The target is cyclo(L-leucyl-L-leucyl) synthase from Bacillus subtilis.

Target sequence: MTGMVTERRSVHFIAEALTENCREIFERRRHVLVGISPFNSRFSEDYIYRLIGWAKAQFKSVSVLLAGHEAANLLEALGTPRGKAERKVRKEVSRNRRFAERALVAHGGDPKAIHTFSDFIDNKAYQLLRQEVEHAFFEQPHFRHACLDMSREAIIGRARGVSLMMEEVSEDMLNLAVEYVIAELPFFIGAPDILEVEETLLAYHRPWKLGEKISNHEFSICMRPNQGYLIVQEMAQMLSEKRITSEG

Starting minibinder sequence: KPPPGTPASRRRRRRARQIQQHFRFRFRFLHFFYKQAVEAGDEAQALRLYLLMFKATEDFIAQMAAL

Backbone model:
């Protein structure tokens, strides 16, 4: 049996660009927008610390995106009364902000480069992009259905009990949750105009199914040429196995 | 009501804008599907959506009053 040549992966994160244009933006390493989602156990203080450390080592400039007030819709869809849901979102976002601030300071980044969707409610670029997304949602049935599918994923990702299956996500739950998807999309398609940066990638740990469809030109909504998406996953499982034996 | 130009006034104004943005989208969403249910003759769904529009309006009024 001949030996296999394996490229040695020395970093604890692996980054995959969504498209060729995303790869070109990534190779320039100018700016990244790190997404941190609320009510997700992956985003511990230690994970945020390591993720921002990776981003700072890889990119010239790092910003962080936290959820906006629309995250309360996800909790409300799961049965939490609106007032309580809003309080839980404020608490969760504050916690993630503190973690991101500490991580940025520790790694030599700018702790003021932490944003929520809500910070841009009066921002003209955000307003225009959100209007474009809302228009497409109401005018294009296939885009609307794709947004509602993303809402289903967002709800399922926050459900704790084993009793909530995909078929148990009611239409009313999806309808309530979809504003969260609408609110975040401007940062997936046109964040450079909102943040006033030359170009960026939104970095998150999950494949972006809606973005694949957008990139295949299925909708009127397009990613701007200076906007990318980067799938960033911690490869602790591969490193912990220590079974990579071939060498270059 | 906090004096203009203070941090408390800015927080109240931002909160009002968030409540208004949520209500505007929520109502538009429910109304859009309400019209589709009416067009389809789905009376049960149309009633359900109408009641949700009413609830969204009551929630909006209550939230604005609490500012």
């Amino acid at each position: 049996m001949t030996g296999m040549v394996t490229e040695r992966r020395s970093v604890h994160f692996i980054a995959e660009a969504l498209t060729e244009n995303c790869r070109e933006i990534f190779e320039r390493r100018r700016h990244v927008l790190v997404g941190i989602s609320p009510f997700n156990s992956r985003f511990s203080e230690d994970y945020i610390y390591r993720l921002i450390g990776w981003a700072k080592a890889q990119f010239k400039s790092v910003s962080v995106l936290l959820a906006g007030h629309e995250a309360a819709n996800l909790l409300e869809a799961l049965g939490t009364p609106r007032g309580k849901a809003e309080r839980k979102v404020r608490k969760e976002v504050s916690r993630n902000r503190r973690f991101a601030e500490r991580a940025l300071v520790a790694h030599g980044g700018d702790p003021k480069a932490i944003h929520t969707f809500s910070d841009f409610i009066d921002n003209k670029a955000y307003q225009l992009l959100r209007q474009e997304v809302e228009h497409a949602f109401f005018e294009q049935p296939h885009f609307r259905h794709a947004c509602l599918d993303m809402s289903r994923e967002a709800i399922i990702g926050r459900a704790r009990g084993v009793s909530l299956m995909m078929e148990e996500v009611s239409e009313d739950m999806l309808n309530l949750a979809v504003e969260y998807v609408i609110a975040e999309l401007p940062f997936f398609i046109g964040a450079p105009d909102i943040l006033e940066v030359e170009e960026t990638l939104l970095a998150y740990h999950r494949p972006w199914k809606l973005g694949e469809k957008i990139s295949n030109h299925e909708f009127s909504i397009c990613m701007r040429p200076n906007q990318g998406y980067l799938i960033v996953q911690e490869m602790a499982q591969m490193l912990s196995e220590k079974r990579i034996t071939s060498e270059g | 009501k906090p004096p203009p130009g203070t941090p408390a006034s800015r927080r109240r104004r931002r909160r009002a804008r968030q409540i208004q943005q949520h209500f505007r989208f929520r109502f538009r969403f429910l109304h859009f599907f309400y019209k589709q249910a009416v067009e389809a003759g789905d009376e049960a769904q149309a009633l359900r959506l109408y009641l949700l529009m009413f609830k969204a309006t009551e929630d909006f009024i209550a939230q604005m009053a609490a500012l």

All the complexes here are modelled, so every binding outcome is a prediction rather than a measurement.

The first design makes two swaps in the starting binder, Arg26Tyr and Gln45Lys. Arg26 rests on the target's Leu176, and Gln45 only grazes its Glu171. The pair is predicted to be harmless, with no gain, so the start remains the working design. Tyr26 keeps the leucine contact and Lys45 forms a salt bridge with Glu171, but binder Arg14 loses its polar contacts, which may cancel any benefit.

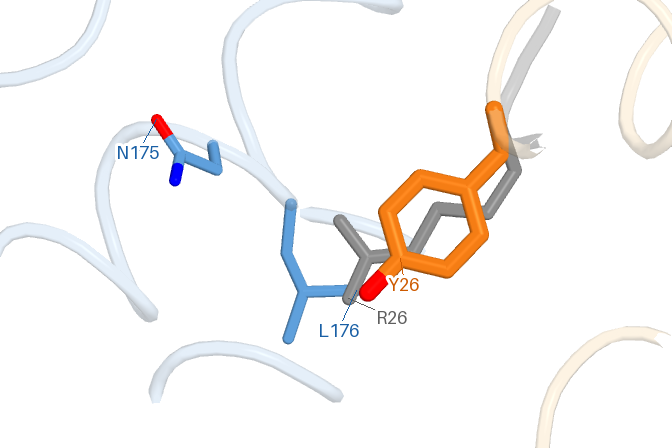
Arg26Tyr beside target Asn175 and Leu176, with the old side chain gray, the new one orange and target residues blue. The close-ups each come from a single predicted structure, whose polar contacts are dashed; the text follows the consensus of the predictions, so the two can differ.

Next come Gln18Ser and Gln21Ala. Gln18 lies against target His69, while Gln21 touches target Ile121 and hydrogen-bonds to Arg130. The modelled interaction hardly changes, and neither swap is kept. Ser18 hydrogen-bonds to His69, perhaps making up for the contacts that the short Ala21 gives up.

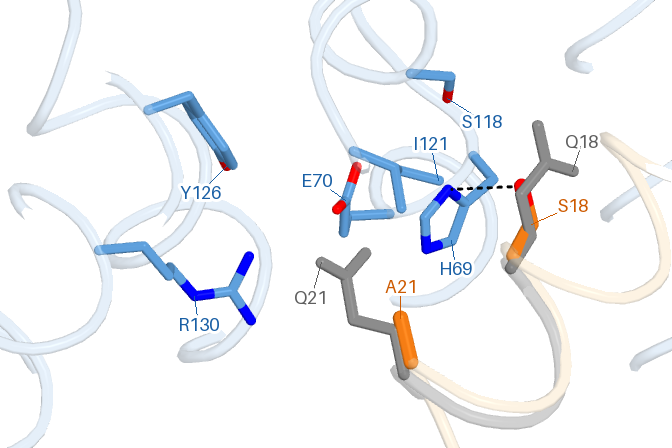
Gln18Ser and Gln21Ala near target His69, Ile121 and Arg130.

Phe32Glu replaces a ring that sits against target Phe138 and Arg144, and Lys55His changes a residue with no stable partner. This design is inferior by the score. Glu32 retains only Phe138, and a new salt bridge from binder Asp59 to target Arg82 does not rescue it. A carboxylate is probably a poor substitute for a ring beside an aromatic surface.

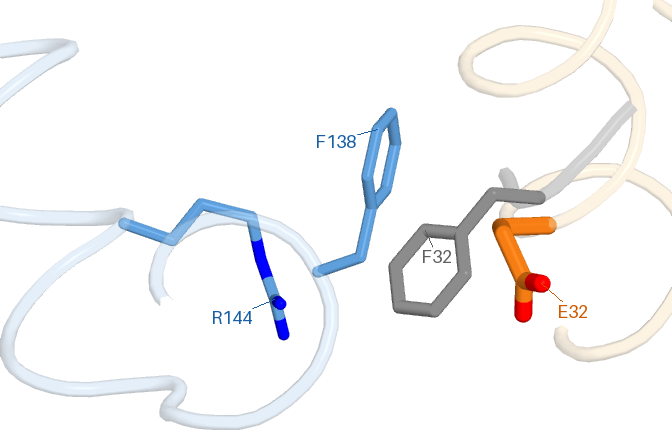
Phe32Glu with target Phe138 and Arg144.

Gln18Glu and His22Arg alter the glutamine against target His69 and the histidine bonded to target Glu179. The modelled interaction gets stronger, and this becomes the working design. Glu18 keeps His69, reaches target Ile121 and hydrogen-bonds to Ser118. Arg22 pairs with target Glu76, although it lies near the positive Arg82. Either new polar link could account for the gain.

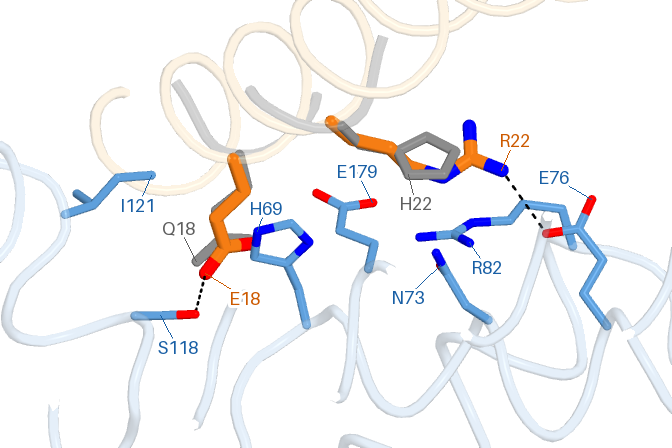
Gln18Glu and His22Arg among target His69, Glu76, Arg82, Ser118 and Glu179.

On that background, Arg14Leu comes with the reversal Arg22His. Arg14 touches target Ser118 and pairs with Asp119, while Arg22 bridges to target Glu76. The combination is predicted to be helpful, so the working design now differs from the start by Leu14 and Glu18. Leu14 still touches Ser118, and His22 regains target Glu179. Less repulsion from target Arg82 may contribute, but the two swaps cannot be separated here.

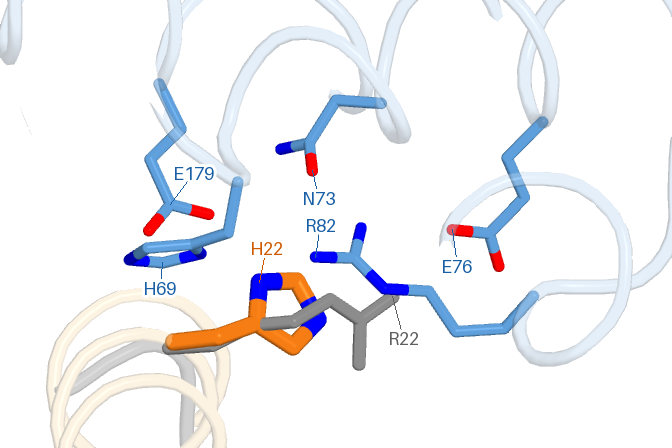
Arg22His near target Glu76, Arg82 and Glu179.

Phe25Glu and Phe32Ile exchange two rings on the first helix. Phe25 nestles among the target's Glu134, Phe138, Val178, Glu179 and Ile182, and Phe32 covers its Phe138 and Arg144. The result is far inferior by the score. No reliable binding pose emerges, so there are no new contacts to read. Plausibly, Glu25 both removes hydrophobic packing and puts a negative charge near two target glutamates, though Ile32 may share the blame.

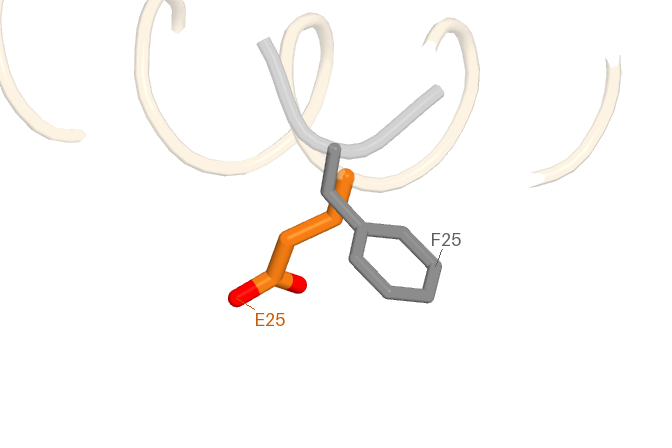
Phe25Glu, with the old binder laid onto the new pose and no target residue near enough to draw.

His22Arg is now paired with Phe29Leu. His22 contacts the target's Arg82 and Glu179, and Phe29 lies across its Phe137, Phe138, Asn175 and Val178. The modelled interaction stays level, leaving the working design as it is. Arg22 bonds to target Asn73 and Glu76, and Leu29 keeps all the ring's partners except Val178, suggesting that a smaller hydrophobe can serve.

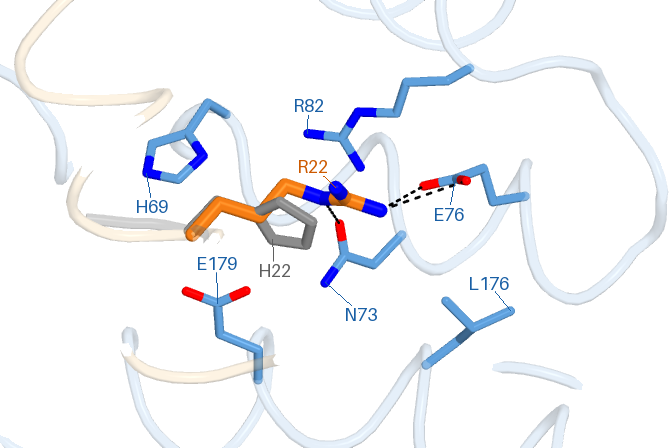
His22Arg with target Asn73, Glu76, Arg82 and Glu179.

Another design combines His22Arg with Phe29Asn, replacing the same Glu179-bonded histidine and the ring on the target's Phe137 and Phe138. These swaps are predicted to be harmless but are not carried forward. Arg22 behaves as before, while Asn29 touches Phe138 and hydrogen-bonds to the backbone of target Asn175. Binder Phe25 extends to Phe137, possibly covering for the missing ring.

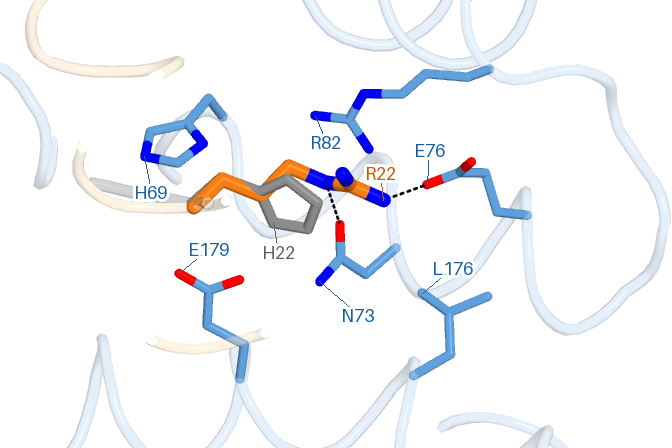
His22Arg in the Asn29 design, near target Asn73, Glu76 and Arg82.

His22Tyr and Gln36Glu change that histidine, which leans on target Arg82, and a glutamine that just brushes target Arg144. The modelled interaction gets weaker. Tyr22 hydrogen-bonds to target Glu76 and Glu36 pairs with Arg144, but binder Leu14, Glu18 and Phe29 each lose a packing contact. The bulkier tyrosine may shift how the helix sits.

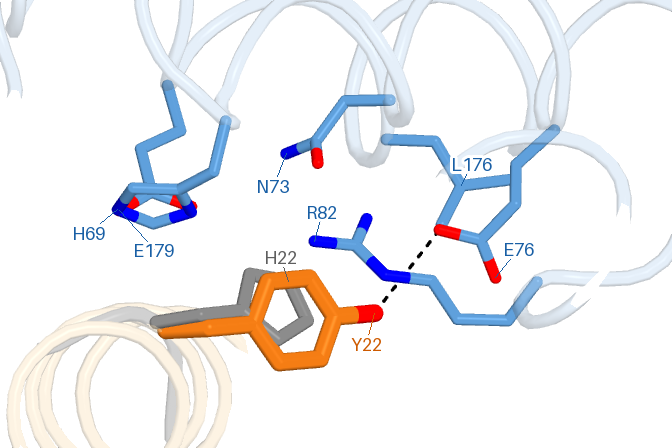
His22Tyr among target Asn73, Glu76, Arg82 and Glu179.

Now take Arg17Tyr with Gln21Arg. Both original residues touch target Ile121; Arg17 also pairs with the target's Asp122, and Gln21 hydrogen-bonds to its His69 and Arg130. This pair is predicted to be very harmful. Both newcomers bond to target Gln127, but position 17 loses its salt bridge and Arg21 presses against Arg130. Repulsion between those arginines is a likely contributor.

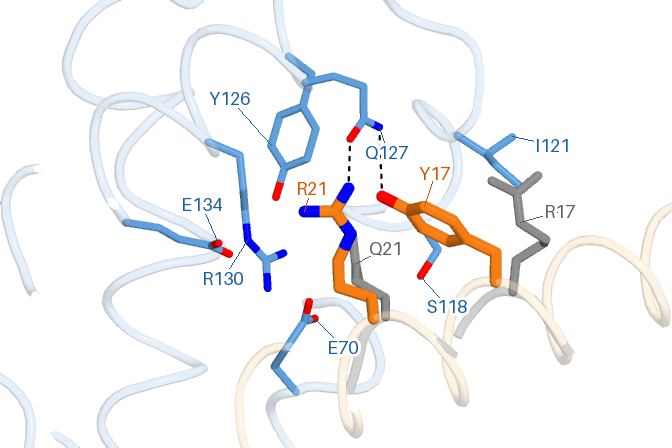
Arg17Tyr and Gln21Arg near target Ile121, Gln127 and Arg130.

Arg17Asn and Phe29Leu replace the arginine paired with target Asp122 and the ring spanning target Phe137, Phe138, Asn175 and Val178. By the score, this roughly ties with the working design, which stays. Asn17 hydrogen-bonds to Asp122 and Leu29 again gives up only Val178, so both seem to preserve enough of the old contacts.

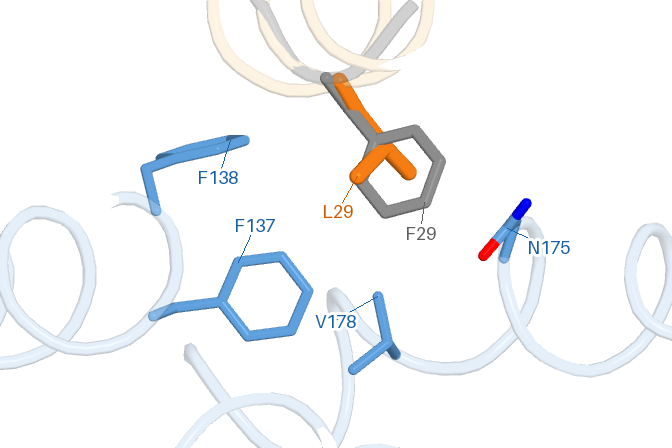
Phe29Leu against target Phe137, Phe138, Asn175 and Val178.

Phe29Val alters the same ring, while Gln63Glu changes a second-helix residue hydrogen-bonded to target Glu86. The modelled interaction gets slightly stronger, and both swaps join the working design. Val29 holds only target Phe138 and Asn175, and Glu63 forms a salt bridge with target Arg82 despite the nearby Glu86. Binder Leu52 and Lys55 now reach target Asp172 and Glu76, respectively, so the small gain may come from fuller use of the second helix.

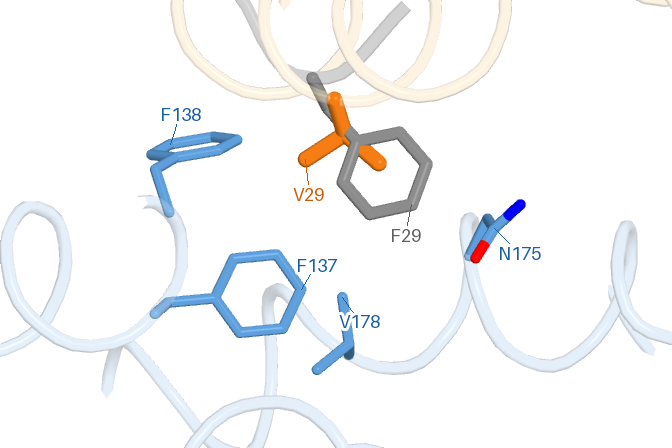
Phe29Val with target Phe137, Phe138, Asn175 and Val178.

From there, Arg17Asn is combined with Glu18Gln. Arg17 pairs with target Asp122, and Glu18 touches target His69 and hydrogen-bonds to Ser118. Together they are predicted to be harmful swaps. Asn17 hydrogen-bonds to Asp122 and Gln18 to the Ser118 backbone, while binder Gln21 loses its bonds to target His69 and Arg130. Since Asn17 is tolerated in the earlier design, the cost may depend on its neighbours.

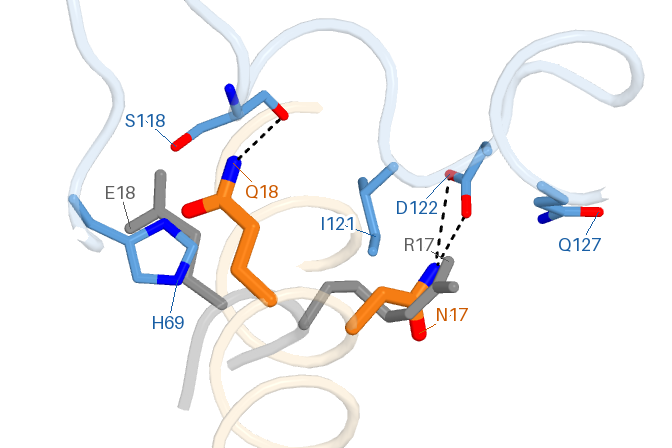
Arg17Asn and Glu18Gln beside target His69, Ser118, Ile121 and Asp122.

Glu18Gln also appears with His22Arg, replacing residues that hydrogen-bond to the target's Ser118 and to its Arg82 and Glu179, respectively. Little changes in the modelled interaction, and the working design stands. Gln18 keeps only target His69, while Arg22 finds a salt bridge with target Glu86. That bridge may offset the lost bonds, or Glu18 may matter little by itself.

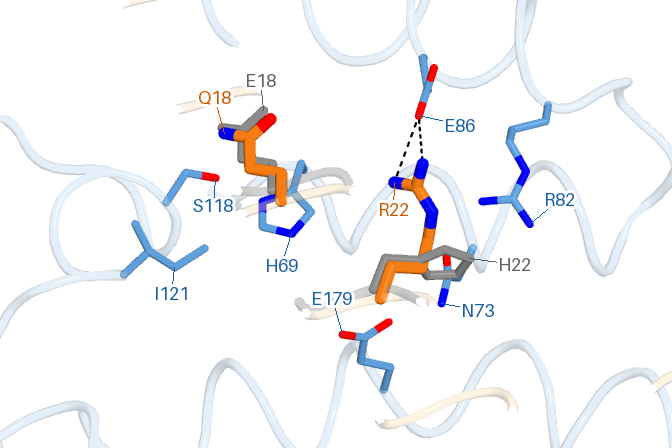
Glu18Gln and His22Arg among target His69, Arg82, Glu86 and Ser118.

Leu14Gln and Val29Gln change a leucine that skims the target's Ser118 and Ile121 and a valine resting on its Phe138 and Asn175. By the score, the design is inferior. Gln14 touches Ser118, and Gln29 adds a bond to the Asn175 backbone, so the local contacts do not explain the drop. It may reflect losses elsewhere, including the bridge from binder Arg15 to target Glu86.

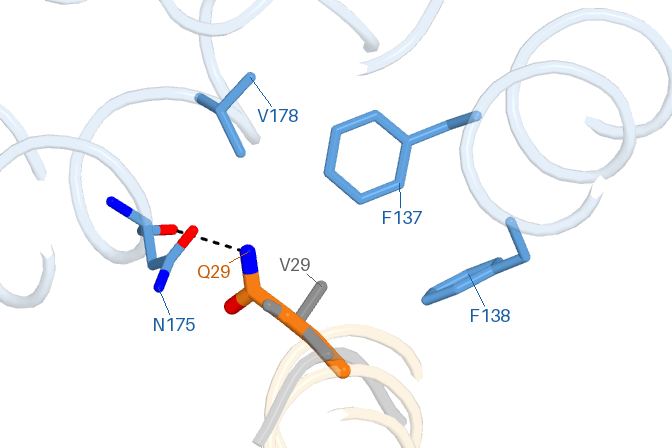
Val29Gln near target Phe137, Phe138, Asn175 and Val178.

Gln21Lys and Glu63Lys replace the glutamine bonded to target His69 and Arg130 and the glutamate paired with target Arg82. Here the modelled interaction gets weaker. Lys21 retains only target Ile121, and Lys63 pairs with target Glu86 but sits close to Arg82. Both swaps put positive charge where the old residue met an arginine, which probably counts against them.

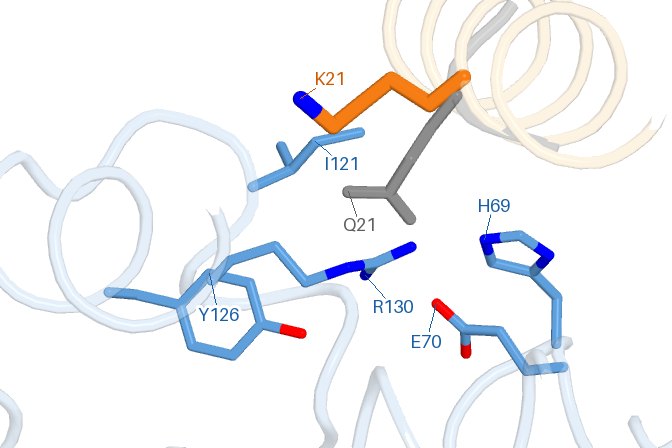
Gln21Lys with target His69, Ile121 and Arg130.

The best design overall carries Arg14Leu, Gln18Glu, Phe29Val and Gln63Glu. It is far superior to the start by the score, and its interface is predicted with confidence.

Final sequence: KPPPGTPASRRRRLRAREIQQHFRFRFRVLHFFYKQAVEAGDEAQALRLYLLMFKATEDFIAEMAAL

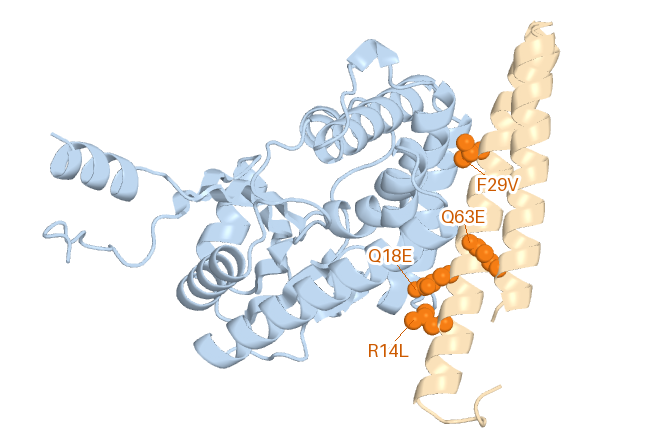
The whole final complex, with the target pale blue, the binder pale orange and side chains that differ from the start as orange spheres.

For this target, the predictions favor a first helix that lays Phe25 and Phe32 on the surface around target Phe138, with binder Phe33 beside target Arg144. Binder position 29 is more forgiving: valine, leucine and asparagine all appear tolerated, though the glutamine design fares worse. Along the rest of that helix, the favored set is Leu14, Arg17 facing target Asp122, Glu18 facing target His69 and Ser118, and a neutral Gln21 beside target Arg130. Position 22 takes histidine for target Glu179, or arginine for other nearby glutamates. On the second helix, Lys55 and Glu63 complement target Glu76 and Arg82, with perhaps a small benefit.

The predictions argue against glutamate at binder positions 25 and 32, positive charge at 21 and possibly 63, and tyrosine at 22. Because the swaps come in pairs, each of these preferences is an inference. Several inferior designs gain a salt bridge, so judge any new contact alongside what the rest of the interface loses.